The starting design was a 66-residue helical minibinder set against a DUF86 domain-containing protein from Aquificae.

Target sequence: MEIHILRHKKLYNEMEKHLKRLEYAFDELQKRNYLPLSAQKVKEILQIEELVPILDQITYRYSKLQETLGKLIRSYLYLKGENVENLPIIDVINTASKYGIDIDKEKWFELRELRNILVHEYEDETYKIADTLNKIYDELKFLEKLKNQLEIKGN

Starting binder: MSEKSYKDMVEFIERKFSKDIKKGVSEEELIDKVRNYFLPDGEENPEVEKSIKRAVREAIKKNKKQ

Predicted complex (target, then binder):
């Protein structure tokens, strides 16, 4: 029990760090008046070597955040007495709704779709990239709330 | 995988990839696209991969009966 609580707290802290770095990257875009993004603004950023890393950080951090979120949900459910460690993610998500975690399979697929677009899209798809980045920005509050639901308080 | 979760996977594939199926995109290409929703990048999970393959085949079969 205690080692699994420590593992959970480490995952929670990882999730929190990924979210903070993602929020920082979006804040950098906001300071420069790039939000909301358009295809044209994405094209401008991609032509400025100093700004390209901001988009790379969003992609990396969102990918890591989603992967950590999956592990965190599994760990939370395990501590609640569910045997989900070796189940596919869709089984895990379908179980999570029973425990007051505000996520379902449709929301998971929406979040995964955004990640898939960022990882697999080409720079010539700037309308799709801009739309995706704006949607991720709009999801930050939901992701923070979801993270908080997954906190295990106590020793 | 539970029967409910497998059914959810088939329904997701039908909804998301119905146009690809109608265009005749290969089973192998569809499996690759679908795994991006159910597995981390580069991770192998034979049981999930079998479920994906089965679900893709089922979605293709259902689409052709429409």
């Amino acid at each position: 029990m205690e080692i699994h609580i420590l593992r959970h707290k480490k995952l929670y802290n990882e999730m929190e760090k990924h979210l903070k770095r993602l929020e920082y990257a979006f804040d950098e875009l906001q300071k420069r008046n790039y939000l909301p993004l358009s295809a044209q603004k994405v094209k401008e950023i991609l032509q400025i070597e100093e700004l390209v890393p901001i988009l790379d950080q969003i992609t990396y951090r969102y990918s890591k955040l989603q992967e950590t979120l999956g592990k965190l949900i599994r760990s939370y459910l395990y501590l609640k007495g569910e045997n989900v460690e070796n189940l596919p993610i869709i089984d895990v998500i379908n179980t999570a709704s029973k425990y007051g975690i505000d996520i379902d399979k449709e929301k998971w697929f929406e979040l995964r779709e955004l990640r898939n677009i960022l990882v697999h899209e080409y720079e010539d798809e700037t309308y799709k990239i801009a739309d995706t980045l704006n949607k991720i920005y709009d999801e930050l509050k939901f992701l923070e709330k979801l993270k908080n639901q997954l906190e295990i308080k106590g020793n | 995988m539970s029967e409910k979760s497998y059914k959810d996977m088939v329904e997701f594939i039908e909804r998301k990839f119905s146009k690809d199926i109608k265009k005749g995109v290969s089973e192998e290409e569809l499996i690759d696209k679908v795994r991006n929703y159910f597995l981390p990048d580069g991770e192998e999970n034979p049981e999930v991969e079998k479920s994906i393959k089965r679900a893709v085949r089922e979605a293709i079969k259902k689409n052709k009966k429409q």

Every structure here was generated by a model, and every binding effect was predicted by scoring those structures, with nothing measured.

At the binder's N-terminus, M1 lay against target P88 and I90, while S2, S5 and D8 hydrogen-bonded to the target's D91/N94 patch. Binder F12 and F38 met target F109, with F38 also reaching I90, and binder V48 rested on target P88. At the end of helix 2, binder Y37 lay along target R112 and E113, and the backbone of nearby N36 and L39 hydrogen-bonded to that arginine. Binder R15, K16 and D41 formed salt bridges with target E106, E113 and R115, respectively. Each round of swaps was made on the best design so far, which I'll call the baseline.

Round 1, M1→F + Y37→R, ranked far worse than the start. The model could not place the variant reliably, so there were no new contacts to read. An arginine beside target R112 could be repelled, but that cannot be separated from the effect of a phenyl ring at the binder's N-terminus.

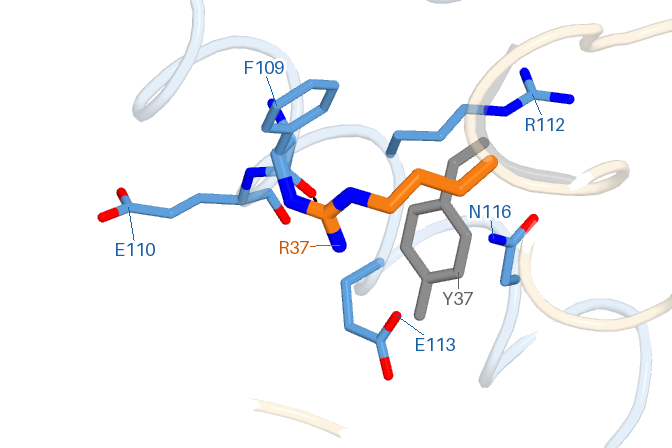
Y37→R near target F109, R112 and E113, with the old side chain gray, the new one orange and target residues blue. Each close-up shows one of several predicted models, with close polar atoms joined by dashes; only those that persist from model to model count as bonds in the text.

In round 2, R15→K + Y37→S + D41→E, the modelled interface deteriorated. Binder K15 did not keep the salt bridge to target E106, and S37 only grazed the area where tyrosine had covered R112 and E113. Binder E41 still paired with target R115. Lost bulk at position 37 is a plausible cause, though it was not isolated.

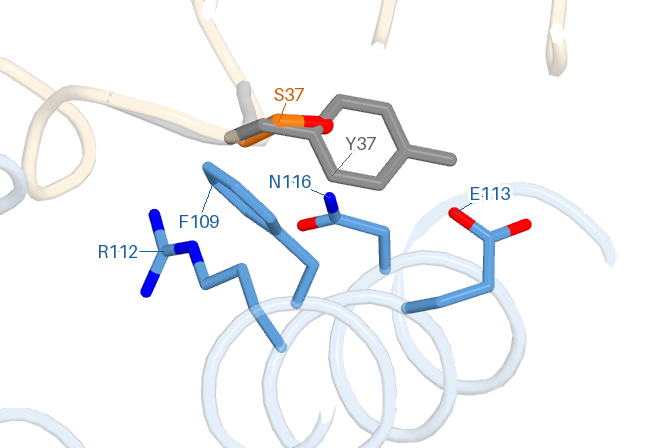
Y37→S among target F109, R112, E113 and N116.

Round 3 tried D8→L + F12→N and was far inferior by the score. The swaps removed a hydrogen-bonding partner for target N94 and the ring that had rested on target F109. No dependable pose emerged, so it is only a guess that reversing the polar and greasy pattern on helix 1 mismatched the surface.

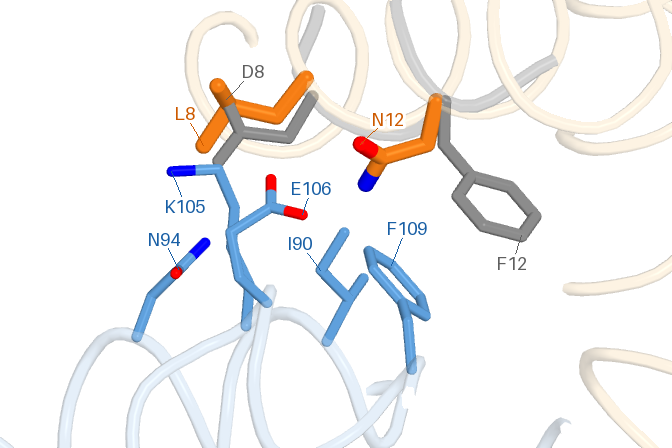
D8→L + F12→N laid onto the earlier pose, with target I90, N94, K105 and F109.

E44→I, in round 4, left the ranking about where it was. Neither side chain at this binder loop position made a lasting contact with the target, which fits the indifference. The starting design remained the baseline.

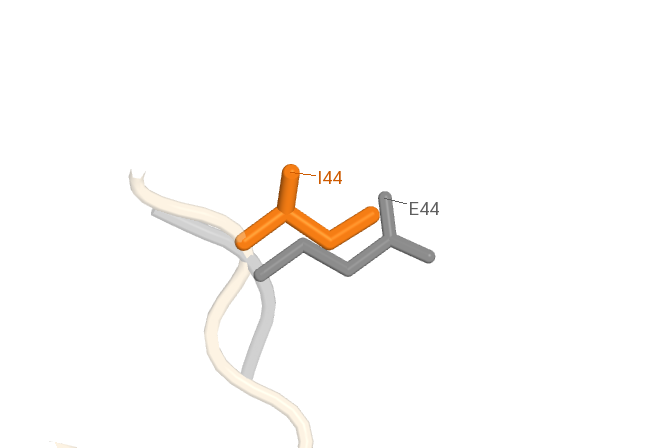
E44→I, with no target residue near enough to draw.

With S5→G in round 5, the modelled interface improved. The helix 1 serine had sat against target I90 and D91 and hydrogen-bonded to D91 and N94, whereas glycine only brushed them. Binder D8, however, gained contact with target I90. Perhaps removing the side chain let the helix settle more comfortably, outweighing both the lost bonds and glycine's usual cost in a helix. This variant became the baseline.

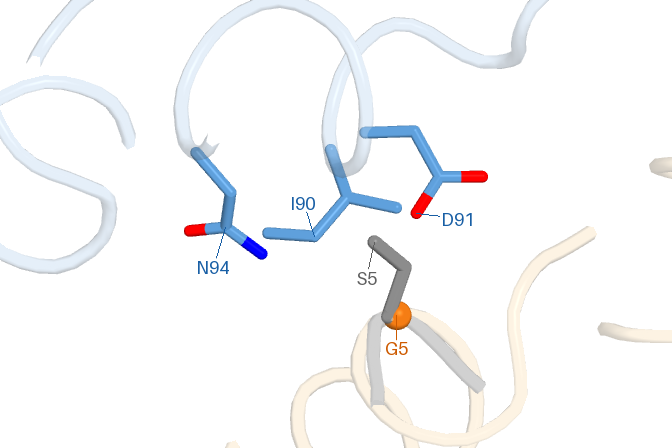
S5→G opposite target I90, D91 and N94.

Round 6, K4→N + Y37→H, ranked worse than that new baseline. Binder N4 removed a positive charge from beside target K105, which now formed a salt bridge with binder D8. Binder H37 kept a hydrogen bond to target E113 but no longer lay along R112. That suggests coverage matters more than the hydrogen bond at position 37, although either swap could have contributed.

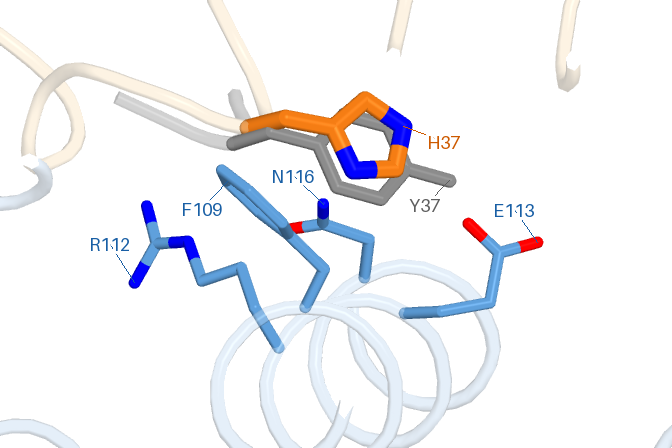
Y37→H with target F109, R112, E113 and N116.

D8→S + F12→L + N36→H made round 7 inferior by the score. Binder S8 still touched target I90 but lost N94 and K105, while L12 stayed on target F109. Binder H36 kept the backbone bond to target R112 but lost the hydrogen bonds that asparagine made to N116 and H120 in the baseline. With polar contacts gone in separate places, no single swap can be blamed.

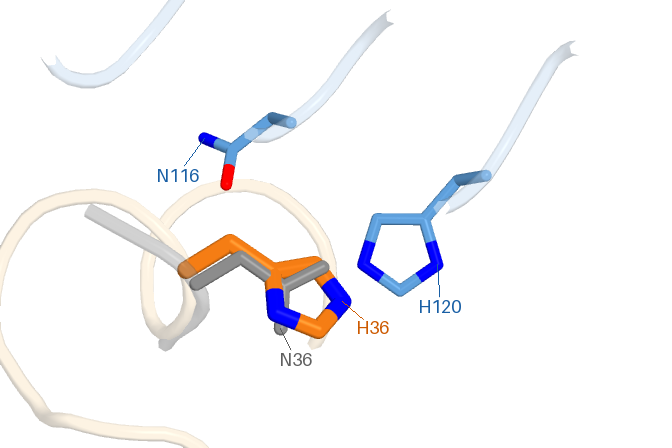
N36→H beside target N116 and H120.

Round 8 tested D41→E alone, and the ranking was essentially unchanged. The longer acid in the binder loop made the same salt bridge to target R115, so the site seems to tolerate extra reach. The baseline kept D41.

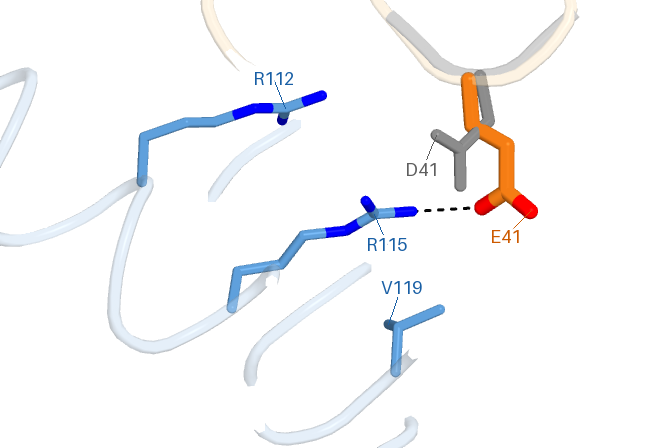
D41→E near target R112, R115 and V119.

D41→Q in round 9 also came out about level. A hydrogen bond to target R115 replaced the salt bridge, implying that a neutral polar partner could serve about as well in this setting. The swap was not carried forward.

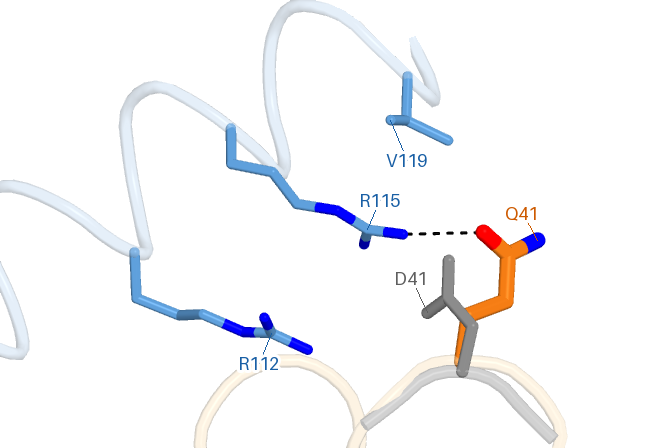
D41→Q near target R112, R115 and V119.

In round 10, M1→R, the modelled interface deteriorated sharply. Methionine had lain on target P88 and I90, while arginine found no stable partner. Binder S2 also lost its backbone bond to target D91, though G5 picked one up. As a lone swap, this is good evidence that the nonpolar patch is a poor home for arginine's charged tip.

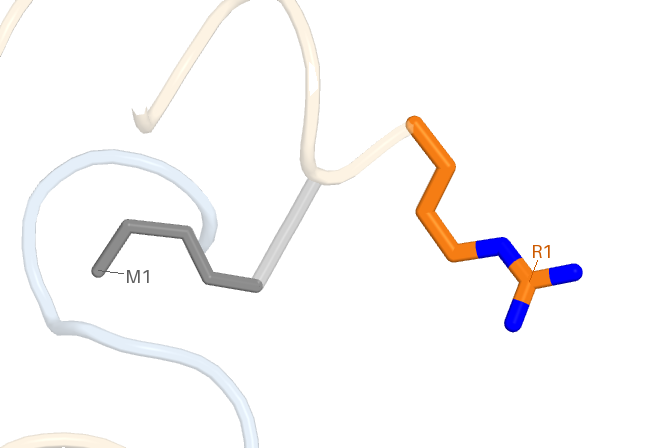
M1→R with the old binder laid onto the new pose and no target residue within drawing range.

Round 11, K16→L + Y37→T, ranked far worse. Binder L16 could not keep the salt bridge to target E113, and the short, branched T37 touched F109 in place of R112 and E113. Binder L39 also lost its backbone bond to target R112. Together the swaps seem to have loosened the hold on this stretch of target helix.

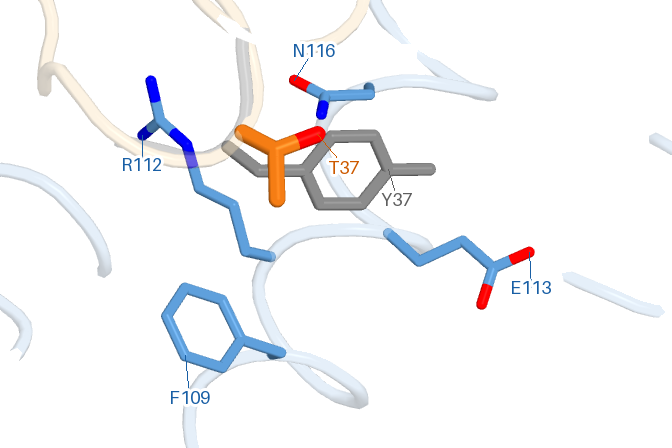
Y37→T facing target F109, R112, E113 and N116.

S2→K + G5→F + R15→K, in round 12, was far inferior by the score. Binder K2 lost serine's hydrogen bonds to target D91, and K15 lost the bridge to E106. The pose shifted, with binder F5 landing on target P88 and binder M1 and D8 leaving I90. A ring may simply not fit where glycine sat, but the missing D91 bonds could matter as much.

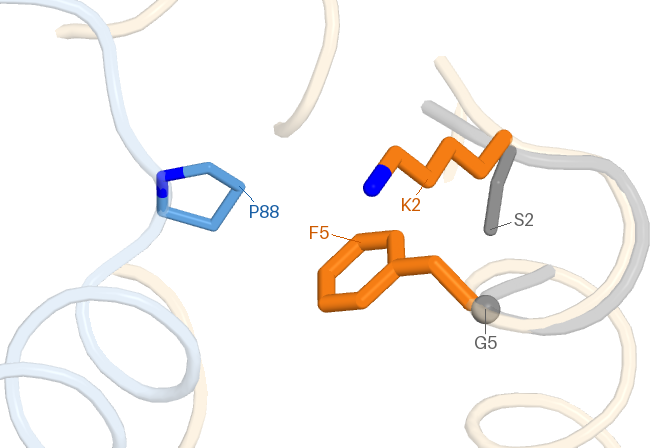
G5→F + S2→K with target P88, the old binder laid onto the new pose.

Round 13 made the swap D8→E, which ranked worse. Glutamate kept the contacts with target I90, N94 and K105 and even added a salt bridge to that lysine, while binder M1 slipped off I90. The contacts don't clearly explain the drop, a reminder that an extra salt bridge does not guarantee a gain.

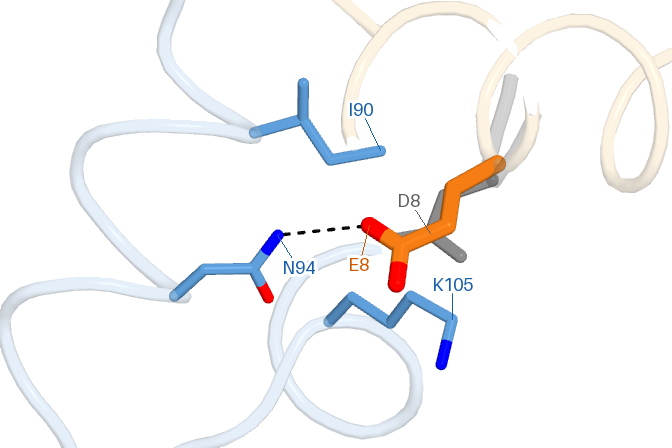
D8→E among target I90, N94 and K105.

Round 14 brought K4→E + P40→E, and the modelled interface improved. Binder K4 had sat near the like charge of target K105, whereas E4 lay against N94 and paired with K98. In the binder loop, proline had only skimmed target R112, while E40 bridged to R74 and rested on I89. Binder D8 gained a bridge to target K105 too. Both acids plausibly suit this basic surface, though their shares are unknown, and both joined G5 in the baseline.

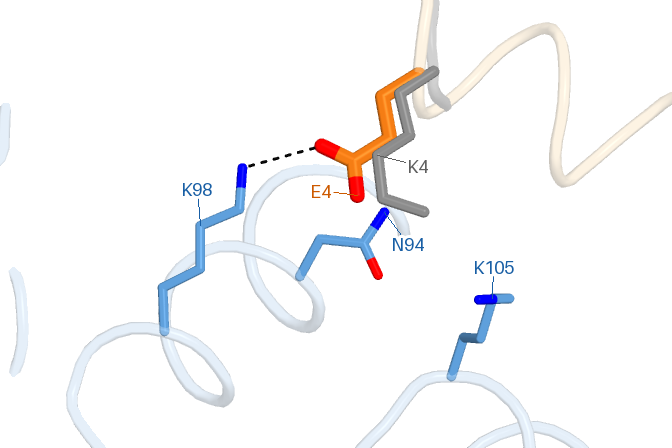
K4→E with target N94, K98 and K105.

Against that baseline, round 15's F12→M + E40→I ranked worse. Binder M12 still met target F109, while I40 gave up R74 and I89 to sit against the acidic E67. Trading a charge pair for a greasy group beside a carboxylate looks unfavorable, but losing the ring at position 12 may also have cost something.

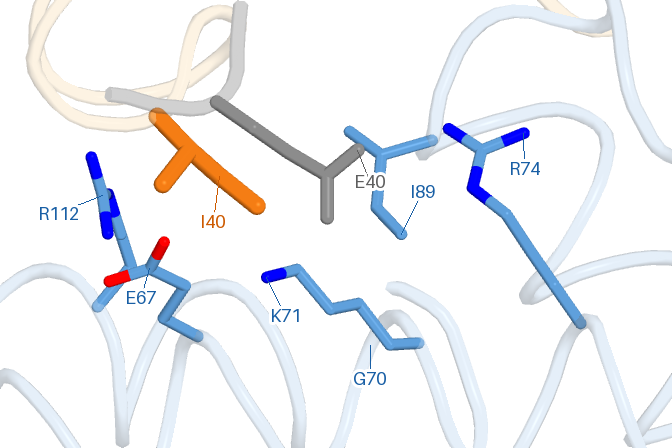
E40→I near target E67, R74, I89 and R112.

The modelled interface deteriorated badly with E4→Q + F38→E in round 16. Binder Q4 lost its contacts with target N94 and K98. Binder E38 hydrogen-bonded to the backbone of target I89 and I90, but the phenyl ring's packing against I90 and F109 was gone. Burying a charge among nonpolar groups is usually expensive, and the new bonds probably did not repay it.

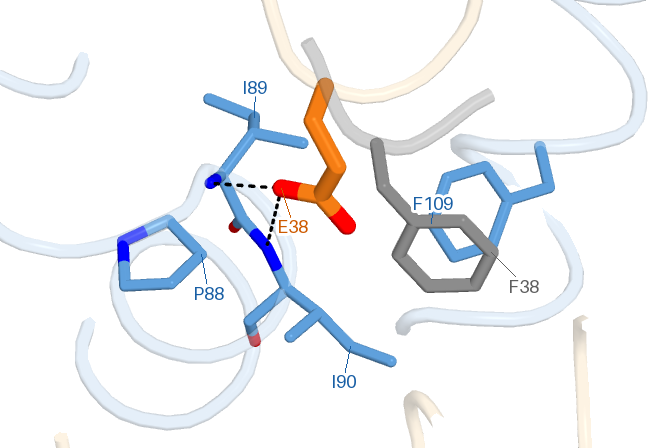
F38→E beside target P88, I89, I90 and F109.

Round 17, G5→M + D41→Q, ranked far worse. There was no trustworthy pose to inspect. Since D41→Q had been neutral earlier, crowding by methionine near target I90, D91 and N94 is the natural suspect. However, binder D41 now bridged to target R112 as well as R115, so the earlier result may not transfer.

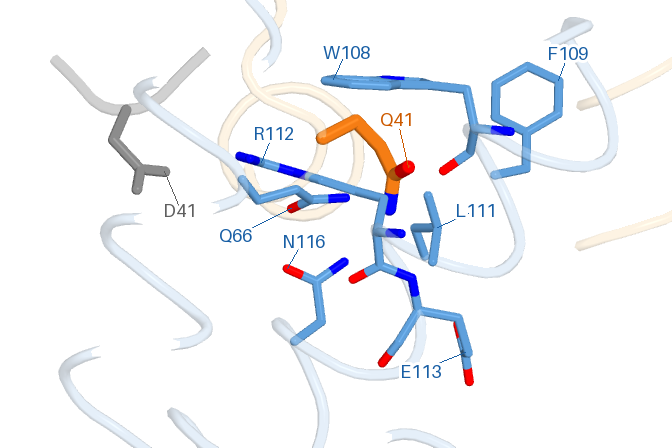
D41→Q laid onto the earlier pose, with target residues including Q66, W108, R112 and N116.

R15→K + Y37→M + V48→L, in round 18, was superior by the score and became the baseline. Binder M37 covered target F109, R112 and E113, as tyrosine had in the preceding baseline, but without the hydrogen bond. Binder L48 stayed on target P88, K15 lost the bridge to E106, and M1 lost I90. The contacts show no obvious source for the gain. A snugger fit of methionine or leucine is possible, but neither was tested alone.

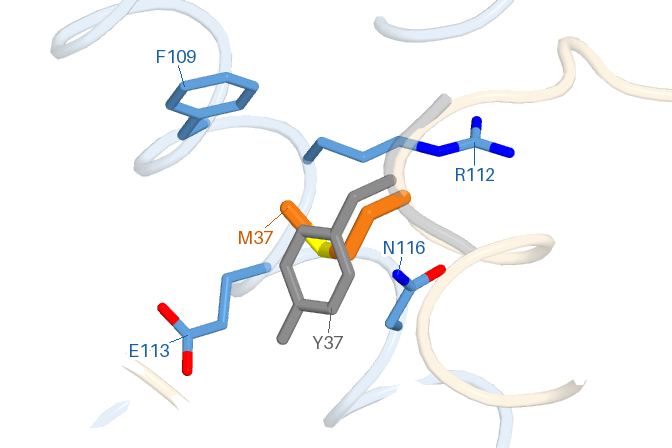
Y37→M against target F109, R112, E113 and N116.

That design was the best overall and ranked far better than the start, with a confidently predicted interface. It carried K4→E + S5→G + R15→K + Y37→M + P40→E + V48→L.

Final binder: MSEEGYKDMVEFIEKKFSKDIKKGVSEEELIDKVRNMFLEDGEENPELEKSIKRAVREAIKKNKKQ

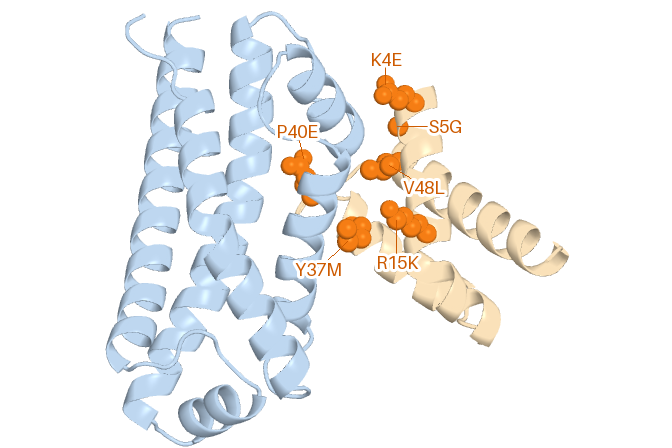
The final complex, with the target pale blue, the binder pale orange and side chains that differ from the start as orange spheres.

For this target, the predictions favor nonpolar cover over its P88, I90 and F109, supplied by binder M1, F12, F38 and L48. Binder position 37 appears to need a sizeable, uncharged side chain that lies along target R112 and E113. Methionine and tyrosine did that, while serine, threonine, histidine and arginine appeared only in losing combinations. At binder position 5, glycine beat serine, and both variants containing a bulky residue there fared far worse.

Around that core, the predictions favor binder S2 bonding to target D91, aspartate at position 8 facing N94 and K105, K16 paired with E113, and the backbone of N36 and L39 holding target R112. Acids at binder positions 4 and 40, facing target K98 and R74, helped as a pair. Binder position 41 accepted aspartate, glutamate or glutamine when varied alone, position 44 tolerated isoleucine, and the bridge from position 15 could be spared in the final combination. The binder changes most clearly worth avoiding are arginine at position 1 and glutamate at 8, followed, on the evidence of combined swaps, by bulk at 5, a short polar residue at 37 and a charge at 38.